The starting design is a nanobody (VHH) modelled against a largely helical face of an acyl carrier protein from Methylobacterium.

Target sequence: MTPPTSTSSRSDRGAVEAAARATFARLVETWGRPDLENPGPEDDVYERLDSFAVVELLLETESEIERTVGRYVPLANESILDSTKSPLRRFQGWIDYVAETVEHG

Starting nanobody sequence: DVQLVESGGGLVHPGGSLRLSCAASGRTDSIIIMGWFRQAPGKDREFVAAIGWRSGSTYYADSVQGRFTISRDNDKNSVYLQMNSLKPEDTAVYYCAARARLRVGGKLRYPNYWGRGTQVTVSS

In silico complex, binder last:
């Protein structure tokens, strides 16, 4: 009998971060954007994606997170397409945003 | 490969409503996301709303959240934008957009397609 996984939020964070990174890498490859491969943690991704690509990243990340954690966690946030507040202004900011949203959602 | 035709634009007073429609034709089986963008005079085109074609998940720009609703009818290959509580700031040309997934020469490509746009004017 397997205990509930409610106490594994920190191990979920590692898996969530990996899922978010993998999703970004997959999209970069399929977009044909080698200039966005292996972004540094402080790289400004928001400036280099059009709004439709940002929305695709959001929706594809939601799908991969759902597969990873077994529940749907909406990632939509009023800041994501805001030119000054977007977590995508720093690549690590995006990864942290996803992980924190899943952790508190 | 995908053609998009918008309709439903027009002139309304502040506080009014409009419903935009967008019909897709052509290789519609390749569509993965549909949505709406708008461009006001002197501004860059900006995102309004999107819906995942299979999942039905929606996402809205902050400026329209709670006032606009995107919906889809996959049988008609159509997406709709119900726009309520319209403000003068919503005045723009509204473009239907779609993102597809296509295989070209063994590689996956994700092209965007755009309609010609429909004018929405909110004025007293």
């Amino acid at each position: 009998m397997t205990p509930p996984t409610s106490t594994s939020s920190r191990s979920d964070r590692g898996a969530v971060e990996a899922a978010a990174r993998a999703t970004f890498a997959r999209l970069v490859e399929t977009w044909g954007r080698p200039d966005l491969e292996n972004p540094g943690p402080e790289d400004d991704v928001y400036e280099r994606l059009d709004s439709f690509a940002v929305v695709e990243l959001l929706l594809e990340t939601e799908s991969e997170i759902e597969r990873t954690v077994g529940r749907y966690v909406p990632l939509a946030n009023e800041s994501i397409l805001d030119s000054t507040k977007s977590p995508l202004r720093r690549f690590q900011g995006w990864i942290d945003y996803v992980a924190e949203t899943v952790e508190h959602g | 490969d995908v053609q998009l035709v918008e309709s439903g634009g027009g002139l309304v007073h502040p506080g009014g409503s409009l419903r935009l429609s967008c019909a897709a034709s052509g290789r519609t089986d390749s569509i993965i996301i549909m949505g709406w963008f708008r461009q006001a005079p002197g501004k860059d085109r900006e995102f309004v709303a999107a819906i995942g074609w299979r999942s039905g998940s929606t996402y809205y720009a902050d400026s329209v959240q709670g006032r606009f609703t995107i919906s889809r009818d996959n049988d008609k290959n159509s997406v709709y934008l119900q726009m309520n509580s319209l403000k003068p700031e919503d005045t723009a040309v509204y473009y239907c957009a779609a993102r597809a997934r296509l295989r070209v020469g063994g590689k996956l490509r994700y092209p965007n397609y755009w309609g010609r746009g429909t004018q929405v004017t909110v004025s007293s």

Residues are numbered sequentially along each chain, without an antibody numbering scheme. The binder's Ile33, Phe37, Ala97, Arg99 and Asn112 gather around the target's Phe52, and Arg99 also forms a salt bridge with target Glu56. Binder Phe47 rests against target Val55 and Leu81, Tyr59 against Leu58 and Ala76, and Tyr110 against Thr30 and Trp31. All structures and binding effects here are model predictions, and experiments might show otherwise. Each mutant is made from, and compared with, the best design so far, called the template.

The first mutant changes tyrosine 59 to glutamate in CDR2, removing the ring that lies against target Leu58 and Ala76. Its predicted affinity roughly matches the template's, so the template stays. The glutamate leans on target Leu59 but brings its charge near Glu62, and the new packing may offset the repulsion and the lost ring.

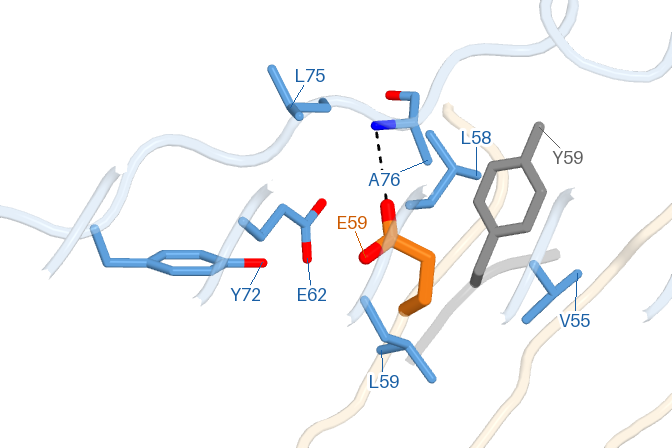
Tyrosine 59 to glutamate near target Leu58, Leu59, Glu62 and Ala76, with the old side chain gray, the new one orange and target residues blue. Here and below, any dashes link polar atoms that lie close in one sampled model; a bond that most other predictions lack is treated as absent in the text.

Serine 57 to lysine lengthens a CDR2 residue that only grazes target Leu59. The substitution leaves the modelled binder no more or less sticky and is not kept. The lysine lies against target Tyr72, a contact that apparently adds little.

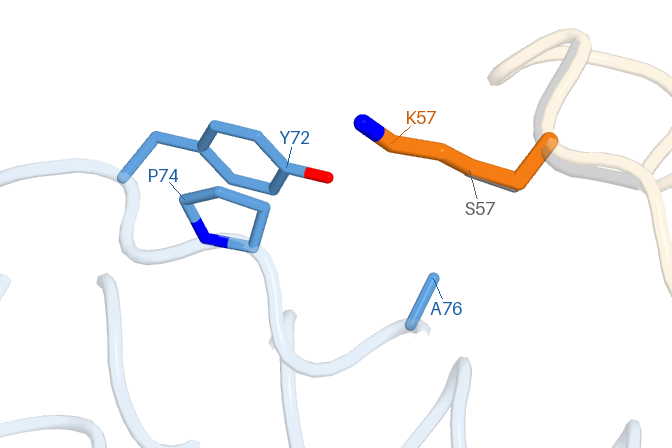
Serine 57 to lysine near target Tyr72, Pro74 and Ala76, with the old binder laid onto the new pose.

Glycine 52 to leucine adds a side chain where CDR2 just brushes target Leu59. Where this change is made, predicted affinity is preserved, and the template stands. The leucine reaches Leu59, but binder Ile33 loses that same partner and Asn112 leaves target Phe52, so the packing seems merely to be redistributed.

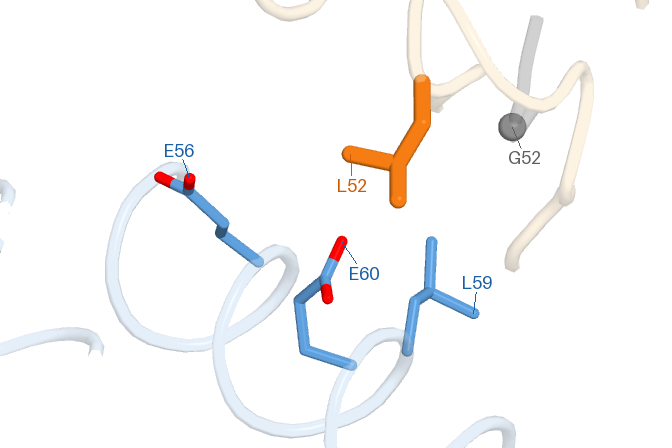
Glycine 52 to leucine beside target Glu56, Leu59 and Glu60.

Arginine 99 to isoleucine replaces the CDR3 residue that lies against target Phe52 and pairs with Glu56. For this mutant, predicted binding is lower, and the arginine stays. No reliable bound arrangement emerges. Isoleucine keeps some hydrophobic surface but cannot form a salt bridge, which probably matters on this acidic face.

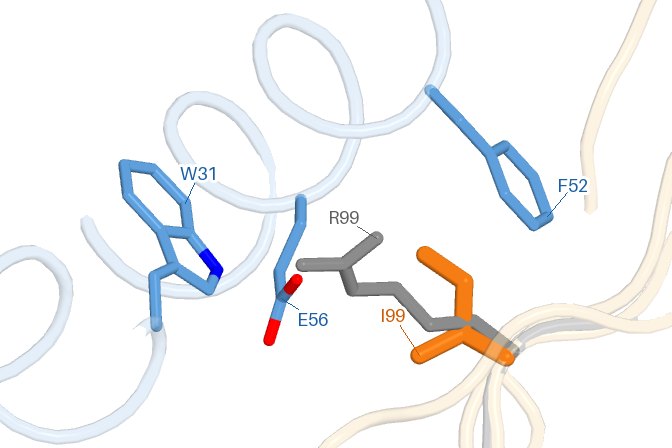
Arginine 99 to isoleucine near target Trp31, Phe52 and Glu56, with the mutant laid onto the earlier design's pose.

Proline 111 to lysine and asparagine 112 to aspartate come together in CDR3, where the proline has no stable target contact and the asparagine touches target Phe52. Per the model, the pair greatly boosts affinity, and this mutant becomes the template. Lys111 makes no lasting contact either, and Asp112 sits near the like charge of target Asp50, so neither explains the gain directly. Elsewhere, binder Ile32 now meets target Glu56, Phe47 meets Ser51, and Ala50 meets Val55. The nanobody may settle more closely, though neither substitution can be credited alone.

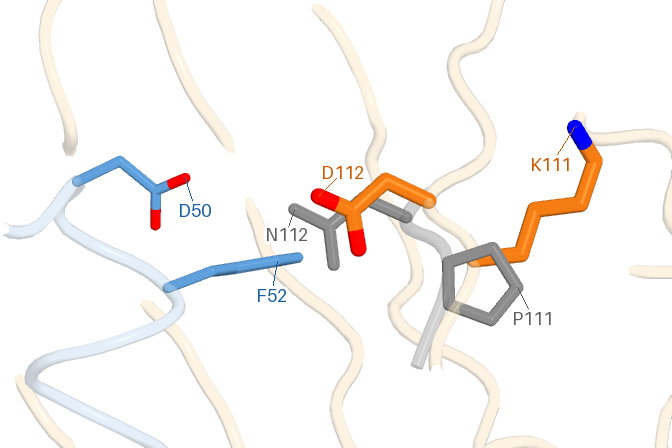
Proline 111 to lysine and asparagine 112 to aspartate, with target Asp50 and Phe52.

Alanine 50 to valine enlarges the CDR2 side chain resting on target Val55. When it is applied, binding is expected to weaken sharply, so the alanine is retained. The model cannot place this mutant with confidence. A likely reason is that the space against Val55 is too tight for a branched side chain.

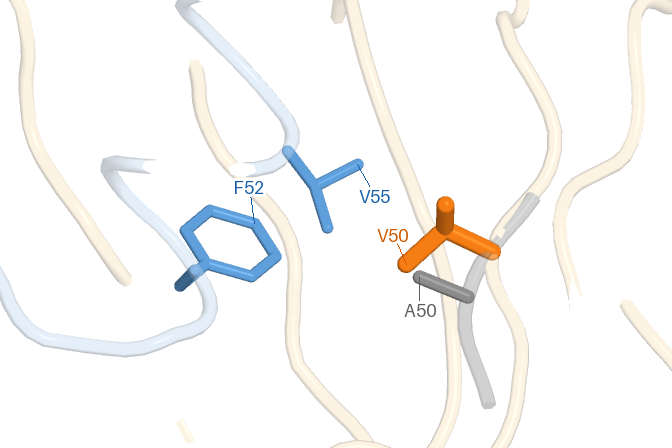
Alanine 50 to valine beside target Phe52 and Val55.

Serine 55 to asparagine alters a CDR2 residue at the fringe of target Leu59. Predicted affinity increases relative to the template, and the substitution is carried forward. The asparagine also only skims Leu59, so the contacts do not explain the improvement.

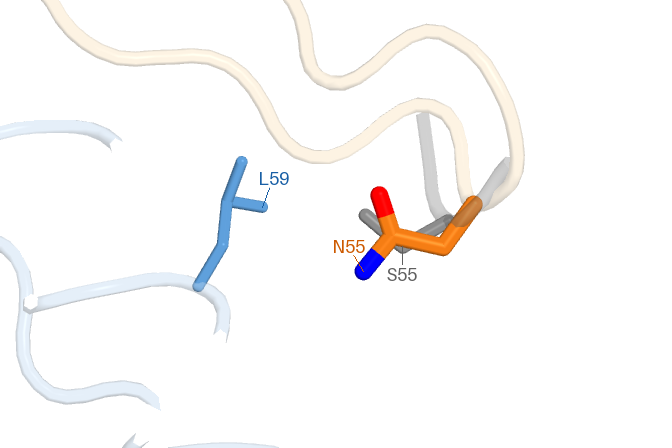
Serine 55 to asparagine near target Leu59.

Isoleucine 33 to methionine changes the CDR1 residue nestled among target Phe52, Val55, Glu56 and Leu59. It renders the modelled binder far less sticky and is dropped. Methionine reaches the same partners, but binder Phe37 loses target Ser51 and Asp112 moves away from Asp50. The longer, more flexible chain may fit less snugly and shift the surrounding interface.

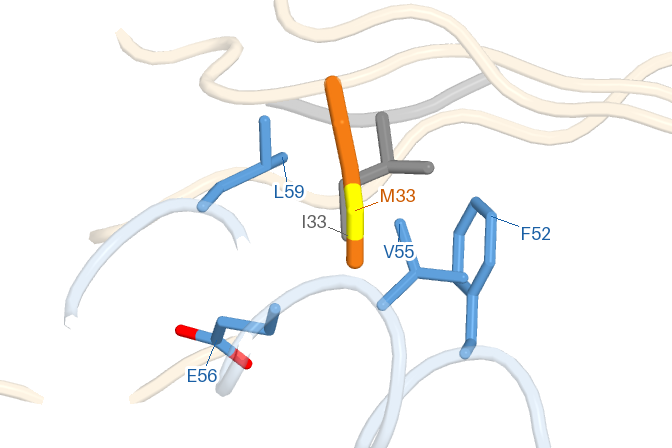
Isoleucine 33 to methionine among target Phe52, Val55, Glu56 and Leu59.

Leucine 102 to isoleucine swaps isomers at a CDR3 position with no consistent target contact. With this change, predicted affinity climbs, and the mutant takes over as the template. The isoleucine is equally detached from the target. An effect on loop shape is possible, but the contacts offer no explanation.

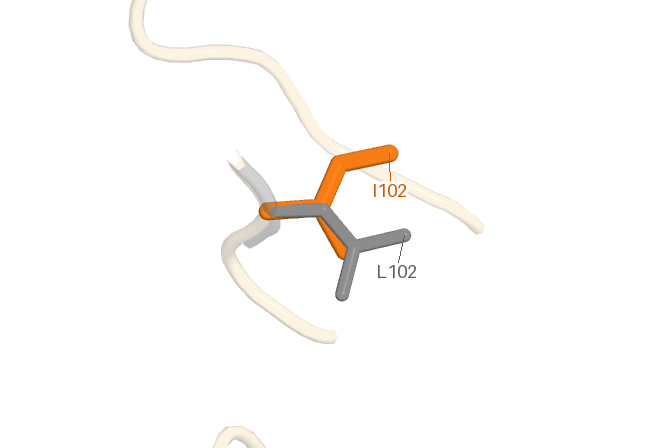
Leucine 102 to isoleucine, with no target residue close enough to be drawn.

Arginine 101 to lysine keeps the charge of a CDR3 residue that forms salt bridges with target Glu56 and Glu60. Computed binding is lower for this mutant, and the template is unchanged. The lysine makes only a glancing contact with Glu60. Positive charge alone seems insufficient, perhaps because spanning these carboxylates takes arginine's reach and broad guanidinium group.

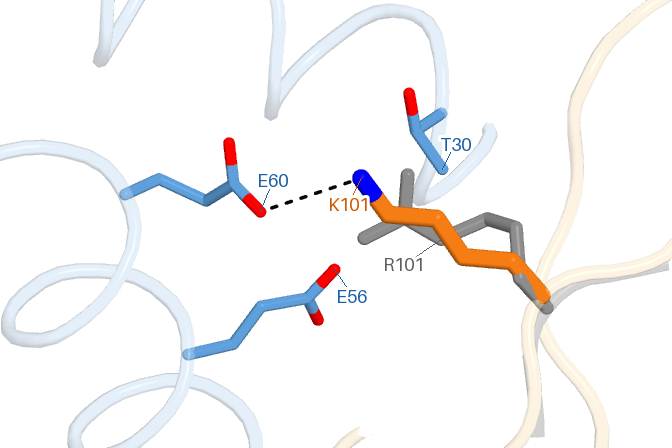
Arginine 101 to lysine near target Thr30, Glu56 and Glu60.

Isoleucine 33 to alanine shortens the side chain set against target Phe52, Val55, Glu56 and Leu59. According to the model, this probably lowers affinity a great deal, so Ile33 stays. Alanine scarcely reaches Phe52, Val55 and Leu59, and likely leaves a gap in the hydrophobic center. Taken with the methionine mutant, this suggests that both bulk and shape count here.

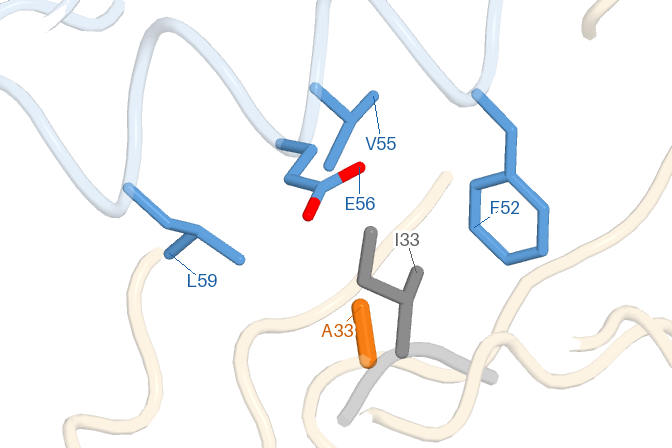
Isoleucine 33 to alanine among target Phe52, Val55, Glu56 and Leu59.

Arginine 109 to serine removes a CDR3 side chain that hydrogen bonds to the backbone of target Glu29. Binding is predicted to persist about unchanged, and the substitution is not adopted. The serine just brushes target Thr30, while binder Asp62 is no longer close to the like charge of Glu78. Either the hydrogen bond is worth little or the eased repulsion compensates for it.

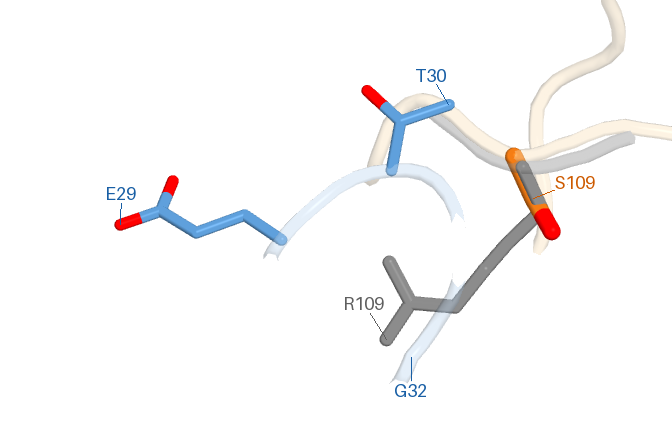
Arginine 109 to serine near target Glu29, Thr30 and Gly32.

Tyrosine 59 to asparagine replaces a ring that, in the current template, covers target Val55, Leu58, Leu59 and Ala76 and hydrogen bonds to Glu62. Predicted affinity decreases steeply, and the tyrosine is kept. No dependable pose is found. Glutamate was tolerated here in the starting design, when the tyrosine did less. The ring may have become more important since then, or asparagine may be too short to keep the packing that glutamate managed.

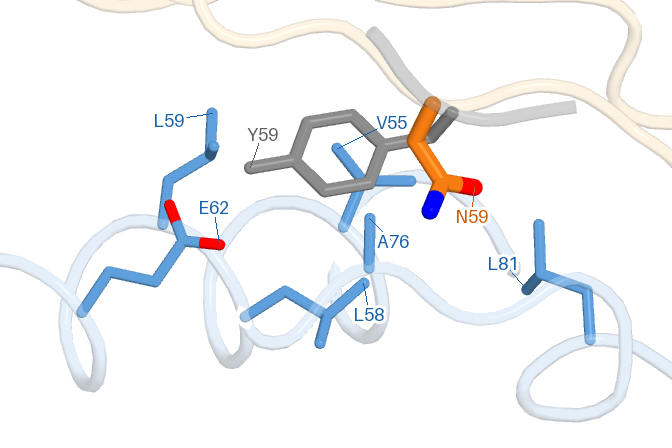
Tyrosine 59 to asparagine near target Val55, Leu58, Leu59, Glu62 and Ala76.

Alanine 50 to methionine is combined with arginine 109 to threonine, changing the residues that meet target Val55 and the Glu29 backbone, respectively. Together they make the binder less sticky in the model, and neither is kept. Met50 spreads over target Ser51, Phe52 and Val55, while Thr109 grazes Thr30. Binder Asp112 and Trp114 gain contact with Phe52, but Phe47 loses Val55 and Arg99 loses a salt bridge with target Asp50. Since serine was tolerated at 109 and valine was not at 50, crowding by methionine is the likelier cause, although it is not tested alone.

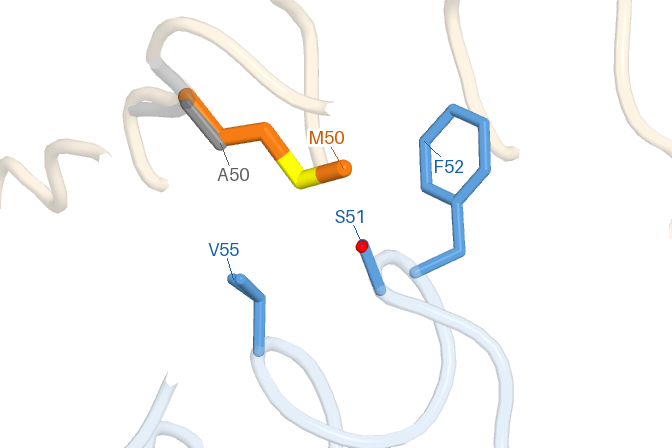
Alanine 50 to methionine beside target Ser51, Phe52 and Val55.

Alanine 98 to glutamine extends a CDR3 residue in marginal contact with target Phe52. Predicted affinity holds about level, leaving the template in place. The glutamine is no more engaged with Phe52. Binder Ile32 loses target Glu56 and Arg101 loses its pairing with Glu60, so these contacts appear able to lapse without a clear cost.

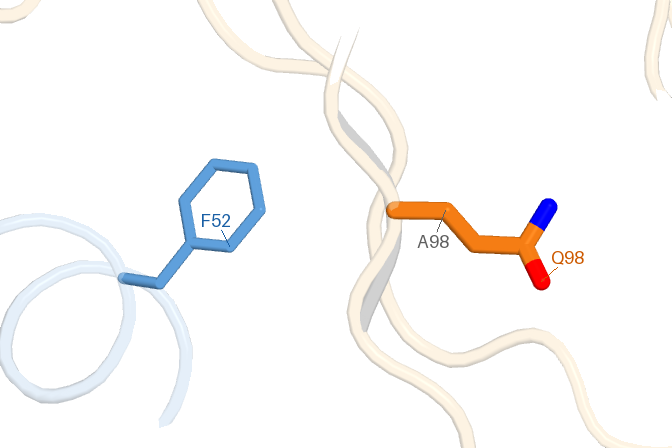
Alanine 98 to glutamine near target Phe52.

Asparagine 55 to glutamate and arginine 101 to aspartate are made together. The asparagine skims target Leu59 and Glu62, and the arginine pairs with Glu56 and Glu60. For this mutant, binding is predicted to be lower, and both substitutions are set aside. Binder Glu55 still only brushes Leu59, while Asp101 faces the like charge of target Glu56. Trading attraction for repulsion is a plausible cause, though the two effects cannot be separated.

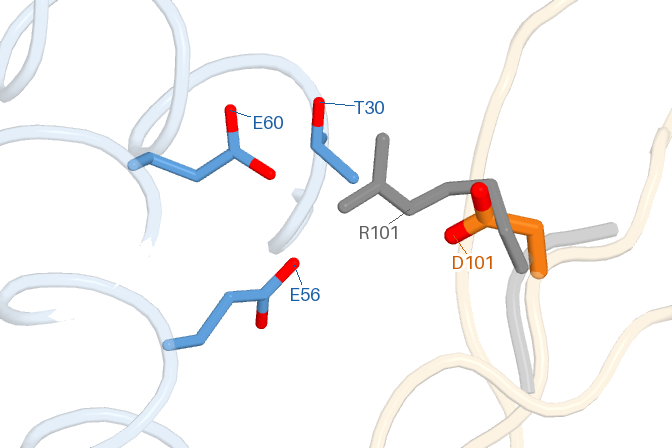
Arginine 101 to aspartate near target Thr30, Glu56 and Glu60.

Isoleucine 32 to lysine puts a positive charge on the CDR1 residue lying against target Glu56. The model suggests that this lowers affinity greatly, so the isoleucine remains. The lysine forms no salt bridge or other lasting target contact. Binder Arg99 picks up target Ala53, but Ile33 loses Leu59, Ala50 loses Val55, and Tyr59 loses its hydrogen bond to Glu62. Ile32 may help hold CDR1 in a shape that supports this wider packing.

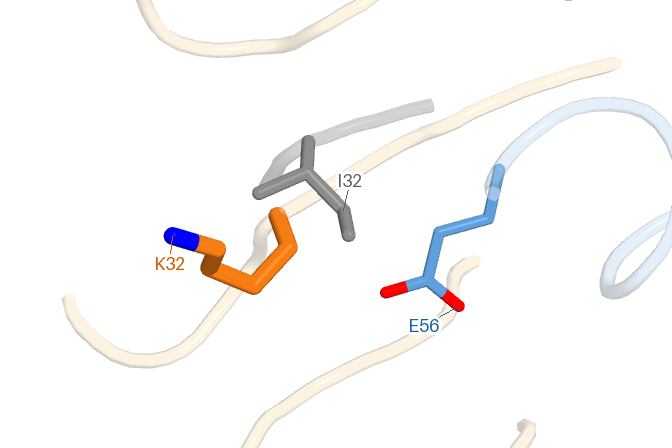
Isoleucine 32 to lysine near target Glu56.

Arginine 101 to proline places a rigid, uncharged residue where the template bridges to target Glu56 and Glu60. When it is applied, modelled binding weakens greatly, and the template stays. Proline does not engage the target. Binder Tyr110 gains target Thr30, but Phe37 loses Ser51 and Ala50 loses Val55. The drop exceeds those of the lysine and aspartate mutants, suggesting that proline distorts CDR3 as well as removing the salt bridges.

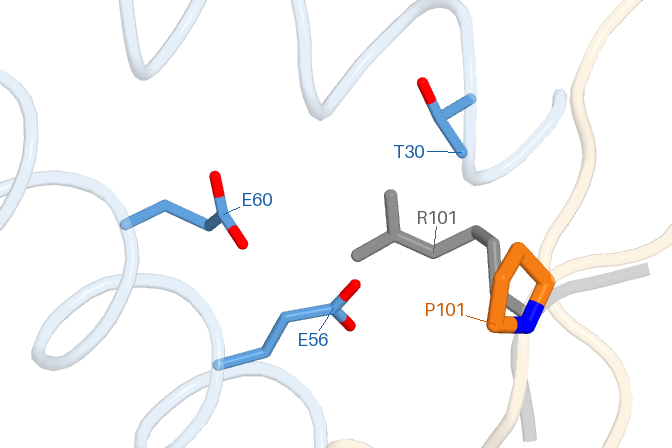
Arginine 101 to proline near target Thr30, Glu56 and Glu60.

Isoleucine 33 to leucine is paired with serine 57 to asparagine. The isoleucine contacts target Phe52, Val55, Glu56 and Leu59, and the serine now hydrogen bonds to Tyr72. Predicted affinity roughly matches the template's, and neither substitution is carried forward. Leu33 keeps the same partners, while Asn57 hydrogen bonds to both Tyr72 and Glu62. A branched side chain of equal size may suit position 33, although the added hydrogen bond could mask a cost.

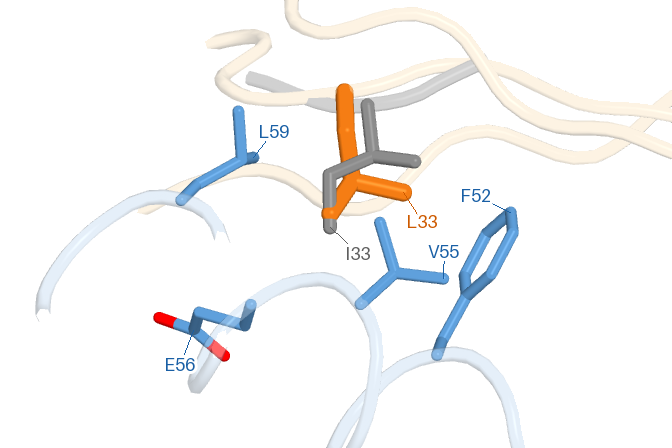
Isoleucine 33 to leucine among target Phe52, Val55, Glu56 and Leu59.

The best design overall is the template carrying proline 111 to lysine, asparagine 112 to aspartate, serine 55 to asparagine and leucine 102 to isoleucine. It is predicted to bind far better than the starting design, and its interface is modelled with confidence.

Final sequence: DVQLVESGGGLVHPGGSLRLSCAASGRTDSIIIMGWFRQAPGKDREFVAAIGWRNGSTYYADSVQGRFTISRDNDKNSVYLQMNSLKPEDTAVYYCAARARIRVGGKLRYKDYWGRGTQVTVSS

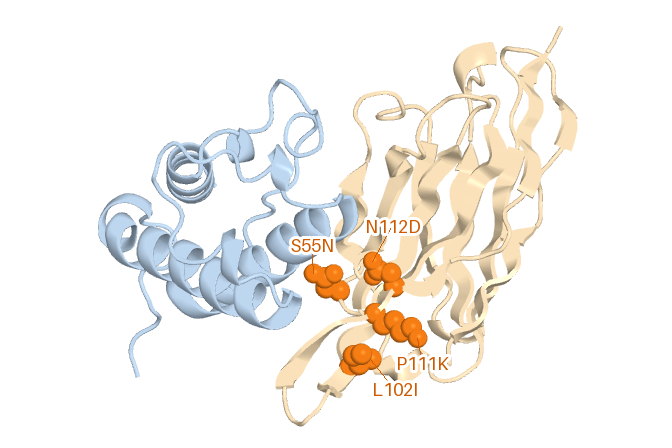
The whole final complex, with the target pale blue, the binder pale orange and the side chains that differ from the start as orange spheres.

For this target, the predictions favor a close hydrophobic fit over its Phe52, Val55, Leu58 and Leu59. On the binder, that means isoleucine or possibly leucine at 33, isoleucine at 32, a small alanine at 50 and tyrosine at 59. Binder Phe37, Phe47 and Ala97 complete the patch but are untested. The target's acidic border is best met by arginines, with Arg99 pairing with Asp50 and Glu56, and Arg101 with Glu56 and Glu60. Binder Lys111 and Asp112 are worth keeping as a pair, along with Asn55 and Ile102, although their own contacts do not explain the predicted gains. Positions 52, 57, 98 and 109 tolerate the single substitutions tried.

The predictions argue against added bulk at binder position 50, alanine or methionine at 33, lysine at 32, asparagine at 59, and replacing Arg99 or Arg101, even with lysine in the latter case. What they favor is hydrophobic side chains sized to the central patch and arginines placed to reach the carboxylates around it.